# Substitutions in a minibinder against a Fibrobacter redox-active protein

The target was a redox-active protein (C_GCAxxG_C_C) from Fibrobacter.

Target sequence: MAEKISEISKKFHADKRGNCAMSVAYGYARATGKSEAEAVEAAEMFRAFGGGKAPNGACGALYAAKMMQPDHADAIEDFFKRGAQNFTKCAEIRPNKVIPCNRCVELAGEALDFLNQ

Starting binder sequence: SRRLRRLRRRLIRLIREFQRRFPEVISPQLAHTFRQLIRAARKNSVTKVRLGVRLLEVFAEEIARTGNRAAERAYREVRRAARRFLRQLERENQ

Computed backbone of the complex, before any changes:
């Protein structure tokens, strides 16, 4: 049984291997059968999008998830909103302590896991 | 293949020309995207090139907001070259 995107992404982030955007890209790649080397390369594509640097200040984890499955971007965002008090931006989530960054990573991964049902 | 090498060379050339001609419209995020896309193209990484093409689409509006029509036209050429390279790369990796 394949490990969940959310679990892989959360561990990558918890192990401090990269920022939230990188973590989701890594988890998606590994969960969909890519090698460790390929997953690290996919994560590197997203290094510049952590820390509120994604377009419109979006959560980097959410942004990366939408980029993994762009045809389902709206559904991914809706799923994320339900777990983040309707917030989608780092500037909203972090100062208000809505959820920790590690949970944002897990939540974005869960949105992708839900689509794989 | 000869076609893939030609498309790769054009993509890399257009990216570098864009960076040379319009450094002022290139955000750190776009600069990072260009670096990673060039590396991906050299390694024939389908996954990274596909992600890079998707990421390039995001910056089109940012560049348009500068009002620099020459930059807009040049960026469209970069995007087109990236899409053409990706299509050929995907075809060869079936």
């Amino acid at each position: 049984m394949a490990e969940k995107i959310s679990e892989i992404s959360k561990k990558f982030h918890a192990d401090k291997r990269g920022n939230c955007a990188m973590s989701v890209a890594y988890g998606y790649a590994r969960a969909t059968g890519k090698s460790e080397a390929e997953a690290v390369e996919a994560a590197e594509m997203f290094r510049a999008f952590g820390g509120g640097k994604a377009p419109n200040g979006a959560c980097g984890a959410l942004y990366a998830a939408k980029m993994m499955q762009p045809d389902h971007a709206d559904a991914i965002e809706d799923f994320f909103k339900r777990g983040a008090q309707n917030f989608t931006k780092c500037a909203e989530i972090r100062p208000n302590k809505v959820i920790p960054c590690n949970r944002c990573v897990e939540l974005a991964g869960e949105a992708l896991d839900f689509l794989n049902q | 293949s000869r076609r893939l090498r030609r498309l790769r060379r054009r993509l890399i050339r257009l990216i570098r020309e864009f960076q040379r001609r319009f450094p002022e419209v290139i955000s750190p995020q776009l600069a990072h995207t260009f670096r990673q896309l060039i590396r991906a193209a050299r390694k024939n990484s389908v996954t990274k090139v596909r992600l890079g093409v998707r990421l390039l689409e995001v910056f089109a509006e940012e560049i348009a907001r500068t009002g620099n029509r020459a930059a807009e036209r040049a960026y469209r050429e970069v995007r087109r070259a990236a899409r053409r390279f990706l299509r050929q790369l995907e075809r060869e990796n079936q």

Every structure here was predicted, and every effect came from comparing modelled interfaces rather than from measurement.

## 1. K48L

The first candidate carried K48L, in the binder's third helix, and gave a large predicted gain over the start. Lysine had rested against target E41 and M45; leucine lay against E41 and A42. Nearby, binder T47 reached target K34, while binder L51 left M45. This helical patch may suit a shorter, uncharged side chain better than lysine, despite the neighbouring glutamate. This candidate became the running best.

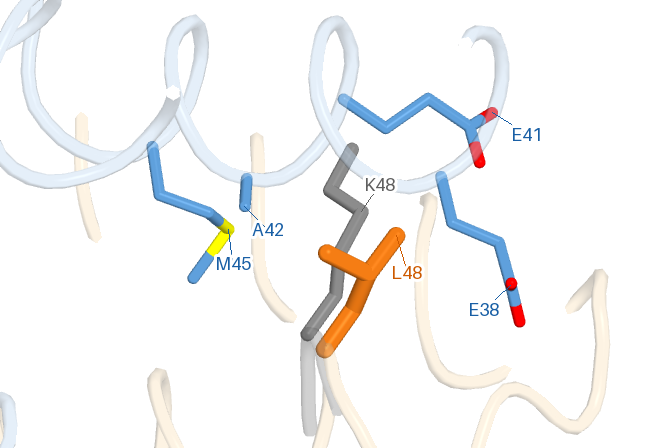
Binder K48L is shown with the old side chain in gray, the new in orange, and target E38, E41, A42 and M45 in blue. Only one of the repeated predictions is pictured each time, with dashes for its possible hydrogen bonds; the discussion ignores those that don't recur across predictions.

## 2. L51V

With L51V, one turn along the same helix, predicted binding was weaker. Leucine had touched target F46 and M68, whereas valine touched M45 and F46. The shorter branch probably could not reach across this hydrophobic patch to M68, and leucine stayed.

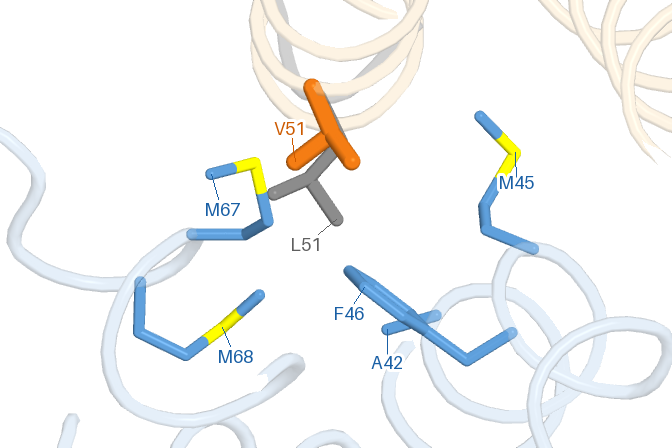
Binder L51V appears with target A42, M45, F46, M67 and M68.

## 3. Q29F and R54I

Pairing Q29F in helix 2 with R54I in helix 3 made the design far less likely to bind, by the model. Binder Q29 had leaned on target A48 and F49, while R54 had hydrogen-bonded to the backbone of target M67 and touched P70. The candidate could not be placed reliably on the target, so there were no new contacts to interpret. Neither substitution could be blamed alone, and both were dropped.

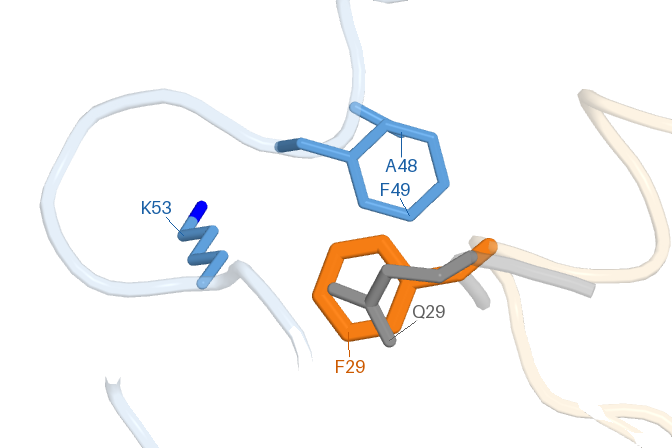
Binder Q29F is drawn with target A48, F49 and K53.

## 4. R54V

R54V alone was predicted to be tolerated. Valine gave up arginine's hydrogen bond to the target M67 backbone but lay against M67 and P70, and binder L51 regained target M45. Nonpolar contact may have offset the missing bond. With no clear gain, the running best kept arginine.

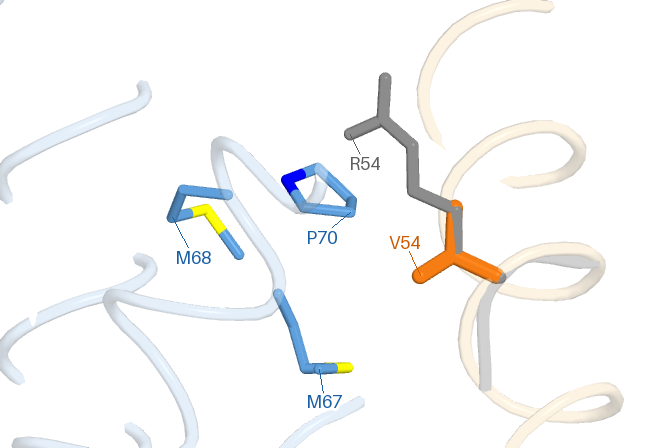
Binder R54V is shown beside target M67, M68 and P70.

## 5. Q29L and L55I

Together, Q29L and L55I brought a predicted loss. Leucine at binder position 29 held target A48 but lost F49. In helix 3, L55 had nestled among target M45, F46, F49, Y63 and M67, and isoleucine retained only the phenylalanines. Branching closer to the backbone may have fitted this hydrophobic surface poorly, although either substitution could have caused the loss. Neither was kept.

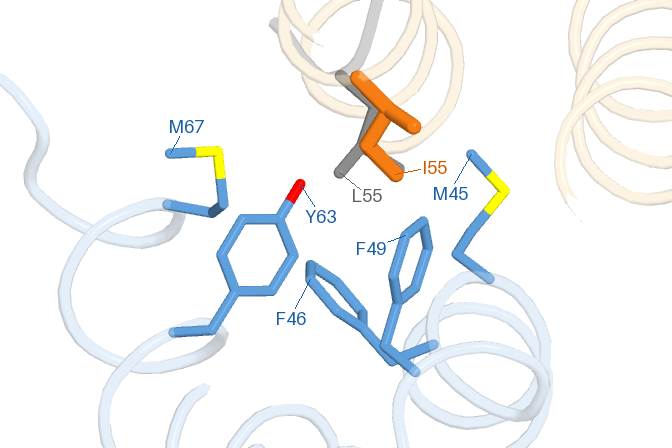
Binder L55I appears with target M45, F46, F49, Y63 and M67.

## 6. L48S

L48S left predicted binding about the same. Serine touched target M45 in place of E41 and A42, and binder T47 lost target K34. Meanwhile, binder S45 hydrogen-bonded to target E41, and binder H32 and Q36 reached target R47 and E44, respectively.

Since a small polar residue did about as well as leucine, the earlier gain may have owed more to removing lysine than to adding hydrophobic bulk. The running best retained L48.

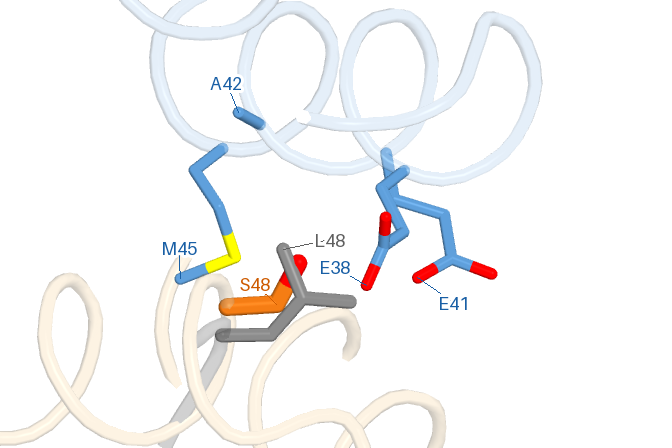
Binder L48S is drawn beside target E38, E41, A42 and M45.

## 7. Q29W and L51M

The combination of Q29W and L51M was predicted to be severely damaging. Before, binder Q29 had met target A48 and F49, and binder L51 had met F46 and M68; afterwards, the model found no dependable arrangement of the complex. A bulky ring at position 29 was a plausible suspect, as in the third candidate, but was never tested alone. Both substitutions were discarded.

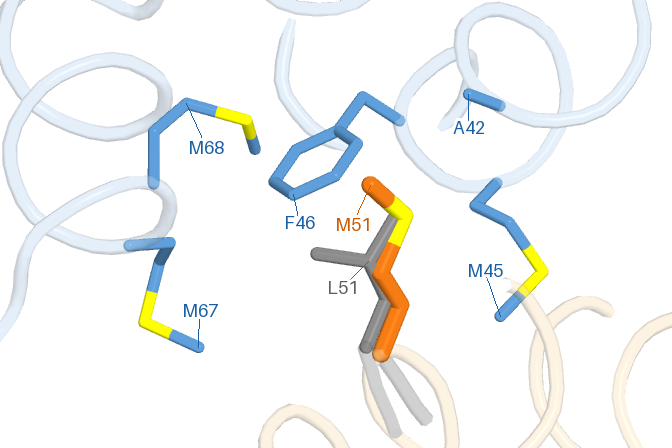
Binder L51M is shown with target A42, M45, F46, M67 and M68.

## 8. L55F

The candidate with L55F was, by the model, about as likely to bind as the running best. Phenylalanine kept leucine's target neighbours, M45, F46, F49, Y63 and M67. Binder L51 gained target M45, while binder T47 lost K34. In this setting the patch seemed to accommodate a ring without rewarding it, so leucine remained.

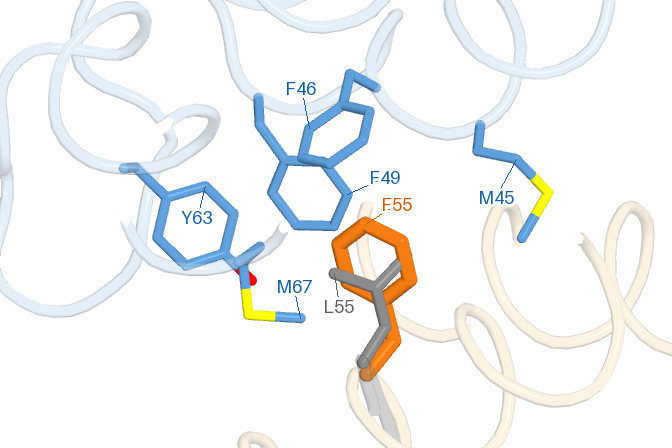
Binder L55F appears among target M45, F46, F49, Y63 and M67.

## 9. H32K and L48D

H32K, in helix 2, came with L48D, and the result was a large predicted loss. Histidine had hydrogen-bonded to the backbone of target E44 and touched A48, while leucine had rested on target E41 and A42. The new binding geometry was too uncertain to read. Aspartate may have been repelled by target E41, but its effect could not be separated from that of lysine. Neither went forward.

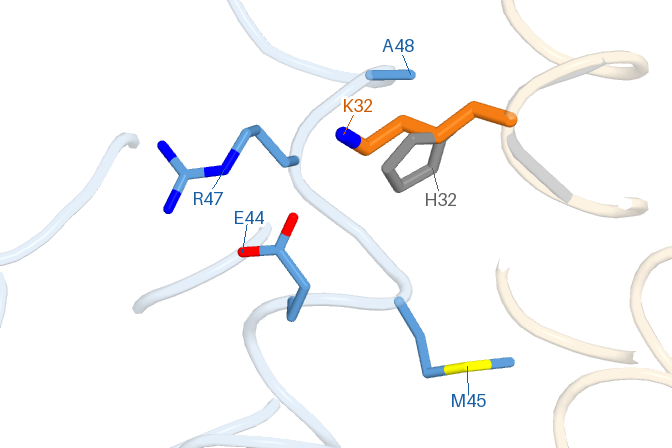
Binder H32K, laid onto the earlier design's pose, is shown with target E44, M45, R47 and A48.

## 10. R54E and E62V

With R54E and E62V, both in helix 3, predicted binding weakened. Glutamate at 54 still touched target P70 but lost the bond to the M67 backbone; unlike arginine, a carboxylate has no hydrogen to donate to a carbonyl. Binder L51 picked up target M45. Position 62 made no consistent target contact before or after, though valine could have destabilised the helix. The cause stayed unresolved, and the pair was set aside.

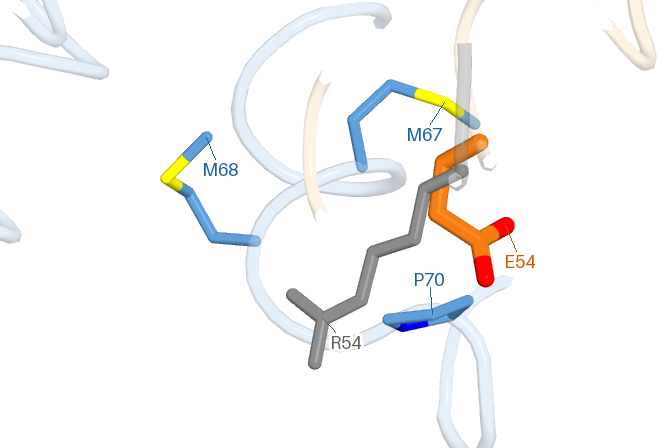
Binder R54E is drawn with target M67, M68 and P70.

## 11. R54M

R54M made the design less likely to bind, by the model. Methionine lay against target M67 and P70 without arginine's backbone hydrogen bond. Valine had made the same trade and been tolerated, so these contacts did not explain the loss. The running best was unchanged.

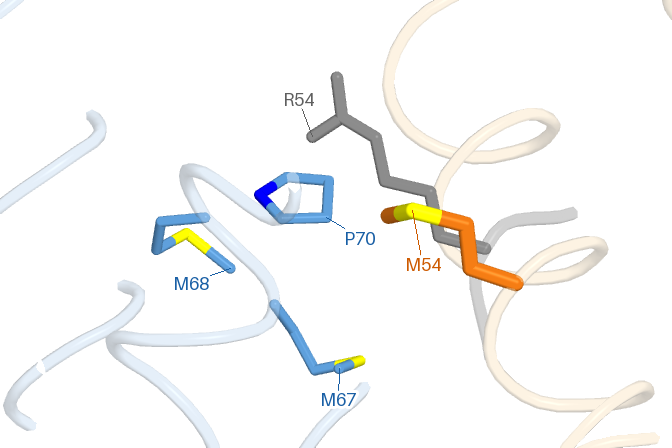
Binder R54M appears beside target M67, M68 and P70.

## 12. V58S

V58S, further along helix 3, made predicted binding much stronger. Valine had rested against target P55 and Y63; serine left P55, stayed against Y63 and hydrogen-bonded to it. Binder R54 also settled against target M67 and added a bond to the M68 backbone, while binder R65 bonded to target N56.

Tyrosine offers a polar hydroxyl at the edge of its ring. A small partner for it may have let this stretch of helix sit more snugly. V58S joined K48L in the running best.

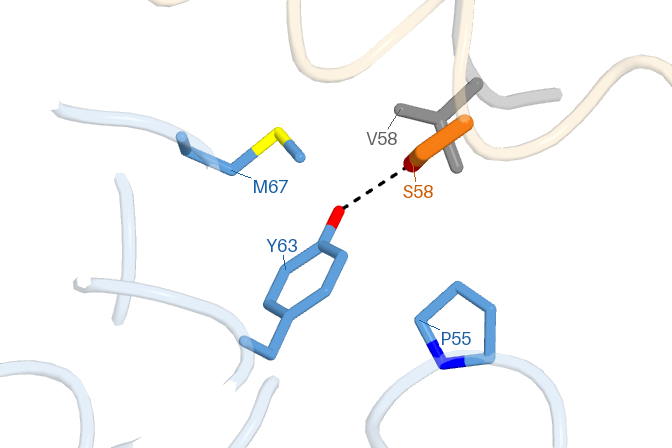
Binder V58S is shown with target P55, Y63 and M67.

## 13. H32E

H32E produced neither a clear predicted gain nor a loss. Glutamate kept the contact with target A48 but lost histidine's bond to the E44 backbone, and binder S58 gained a contact with target M67. That backbone bond therefore seemed dispensable here, though histidine was retained.

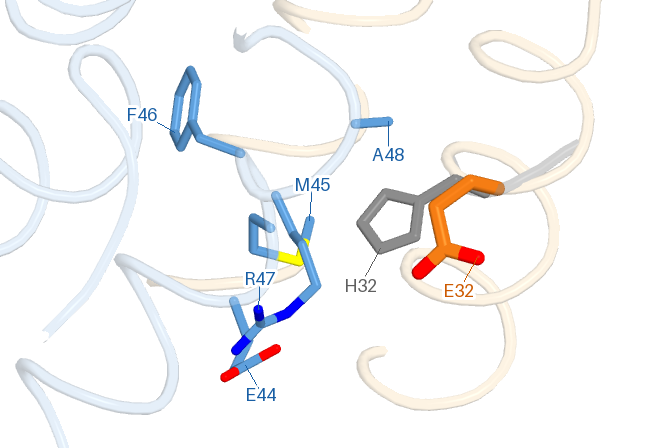
Binder H32E is drawn with target E44, M45, F46, R47 and A48.

## 14. L55F

L55F, now on the design carrying S58, was predicted to be highly damaging. The ring again met leucine's target partners, M45, F46, F49, Y63 and M67, but its neighbours suffered. Binder L51 lost target A42, R54 lost its bond to the target M68 backbone, and S58 no longer lay snugly against target Y63.

The extra bulk, tolerated beside V58, may have disrupted the fit that serine allowed. The same substitution thus fared differently in different surroundings, and L55 stayed.

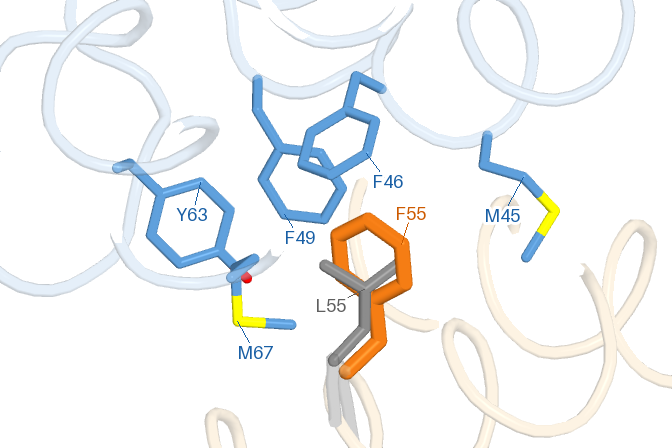
Binder L55F is shown among target M45, F46, F49, Y63 and M67.

## 15. Q36M

In helix 2, Q36M was predicted to be neutral. Methionine kept glutamine's contact with target M45 and added E44. Elsewhere, binder L48 lost target M45, and binder R65 lost its bond to target N56. These shifts may have cancelled out or mattered little, and the substitution was not adopted.

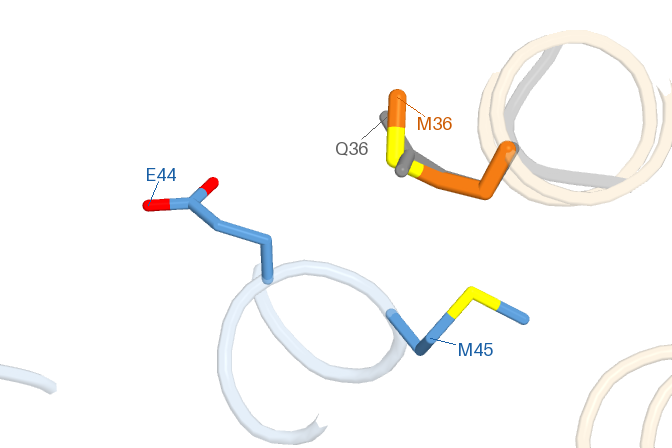
Binder Q36M appears beside target E44 and M45.

## 16. Q36M and S58N

Combining Q36M with S58N led to a predicted loss. Methionine again touched target E44 and M45, while asparagine kept serine's hydrogen bond to target Y63 and also reached P55. The bond from binder R65 to target N56 disappeared, as it had harmlessly with Q36M alone.

Because Q36M had been neutral, the comparison pointed to S58N, at least in this pairing. Bonding to Y63 was apparently not enough, and serine's small size probably mattered too. Neither substitution was retained.

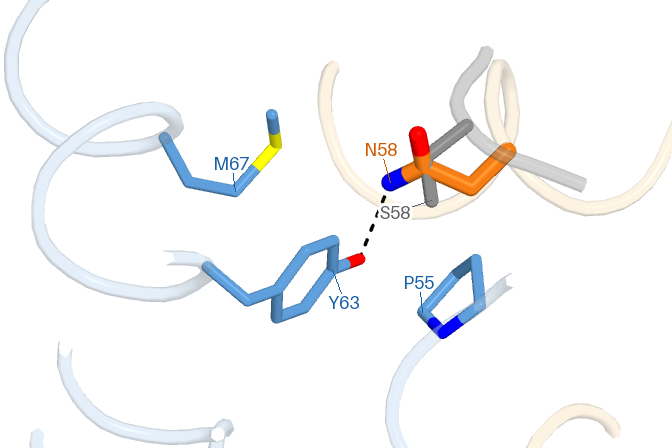
Binder S58N is drawn with target P55, Y63 and M67.

## 17. R54N and F59Q

The helix 3 pair R54N and F59Q was predicted to be advantageous. Asparagine kept the bond to the target M67 backbone and the contact with P70, but gave up arginine's bond to M68 and its packing against M67. Glutamine lay against target F49, as phenylalanine had. Binder S58 gained target M67, and binder E62 reached target P55.

The smaller side chains may have let the helix settle closer, but neither could be credited alone. Both entered the running best.

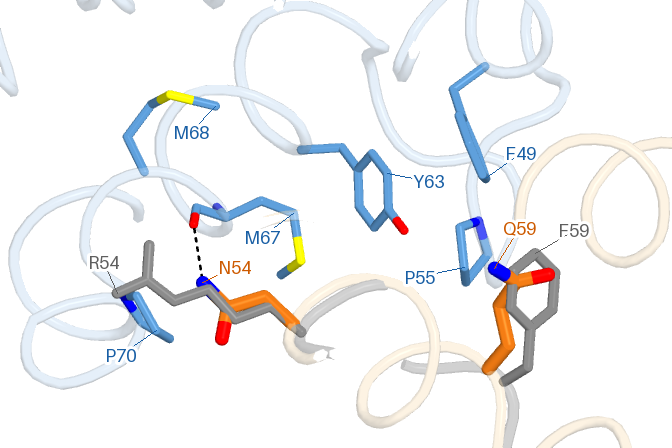
Binder R54N and F59Q are shown with target F49, P55, Y63, M67, M68 and P70.

## 18. Q36T

With Q36T, predicted binding was essentially unchanged. Threonine touched target M45 just as glutamine had. Together with the methionine result, this suggested an undemanding position, and Q36 stayed.

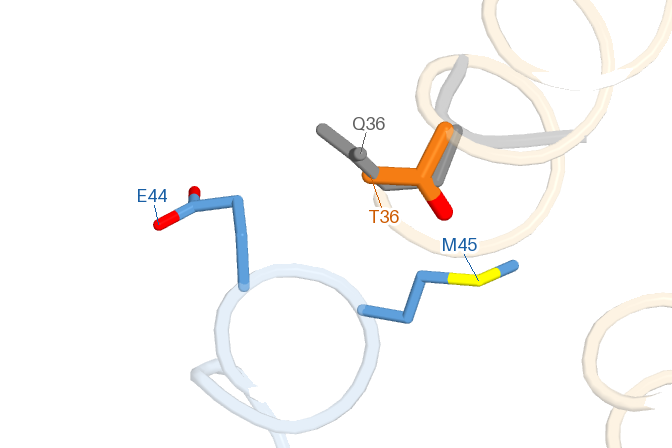
Binder Q36T appears with target E44 and M45.

## What the predictions favored

The overall best was candidate 17, carrying K48L, R54N, V58S and F59Q. By the model it was far more likely to bind than the start, and its interface was predicted with confidence.

Final binder sequence: SRRLRRLRRRLIRLIREFQRRFPEVISPQLAHTFRQLIRAARKNSVTLVRLGVNLLESQAEEIARTGNRAAERAYREVRRAARRFLRQLERENQ

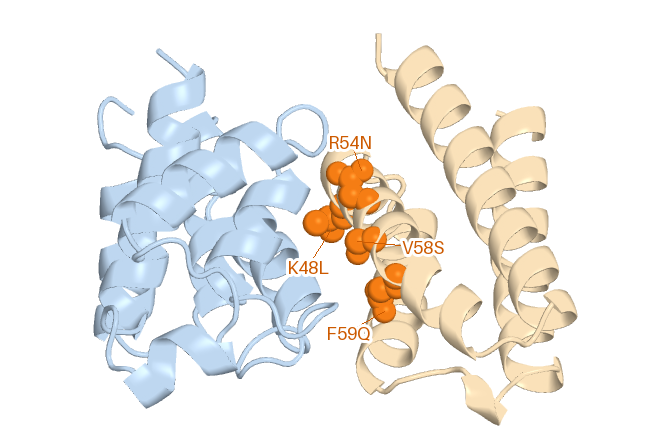
The whole final complex shows the target in pale blue, the binder in pale orange, and side chains that differ from the start as orange spheres.

The predictions favored a hydrophobic centre on binder helix 3, with leucines at 51 and 55 covering the target surface formed by A42, M45, F46, F49, Y63, M67 and M68. Beside it, they favored a small hydrogen-bonding residue, serine, at binder position 58, facing target Y63. At binder position 48, uncharged leucine or serine was preferred to lysine. Asparagine at 54, bonded to the target M67 backbone, and glutamine at 59, against target F49, were favored as a pair.

On binder helix 2, position 32 accepted glutamate, and position 36 accepted methionine or threonine. Glutamine remained the safest choice at 29, where it finally bonded to the target A48 backbone, although its replacements were only tested in pairs.

The binder substitutions to avoid, by the model, were valine at 51, methionine at 54, valine and probably asparagine at 58, and phenylalanine at 55 once serine occupied 58.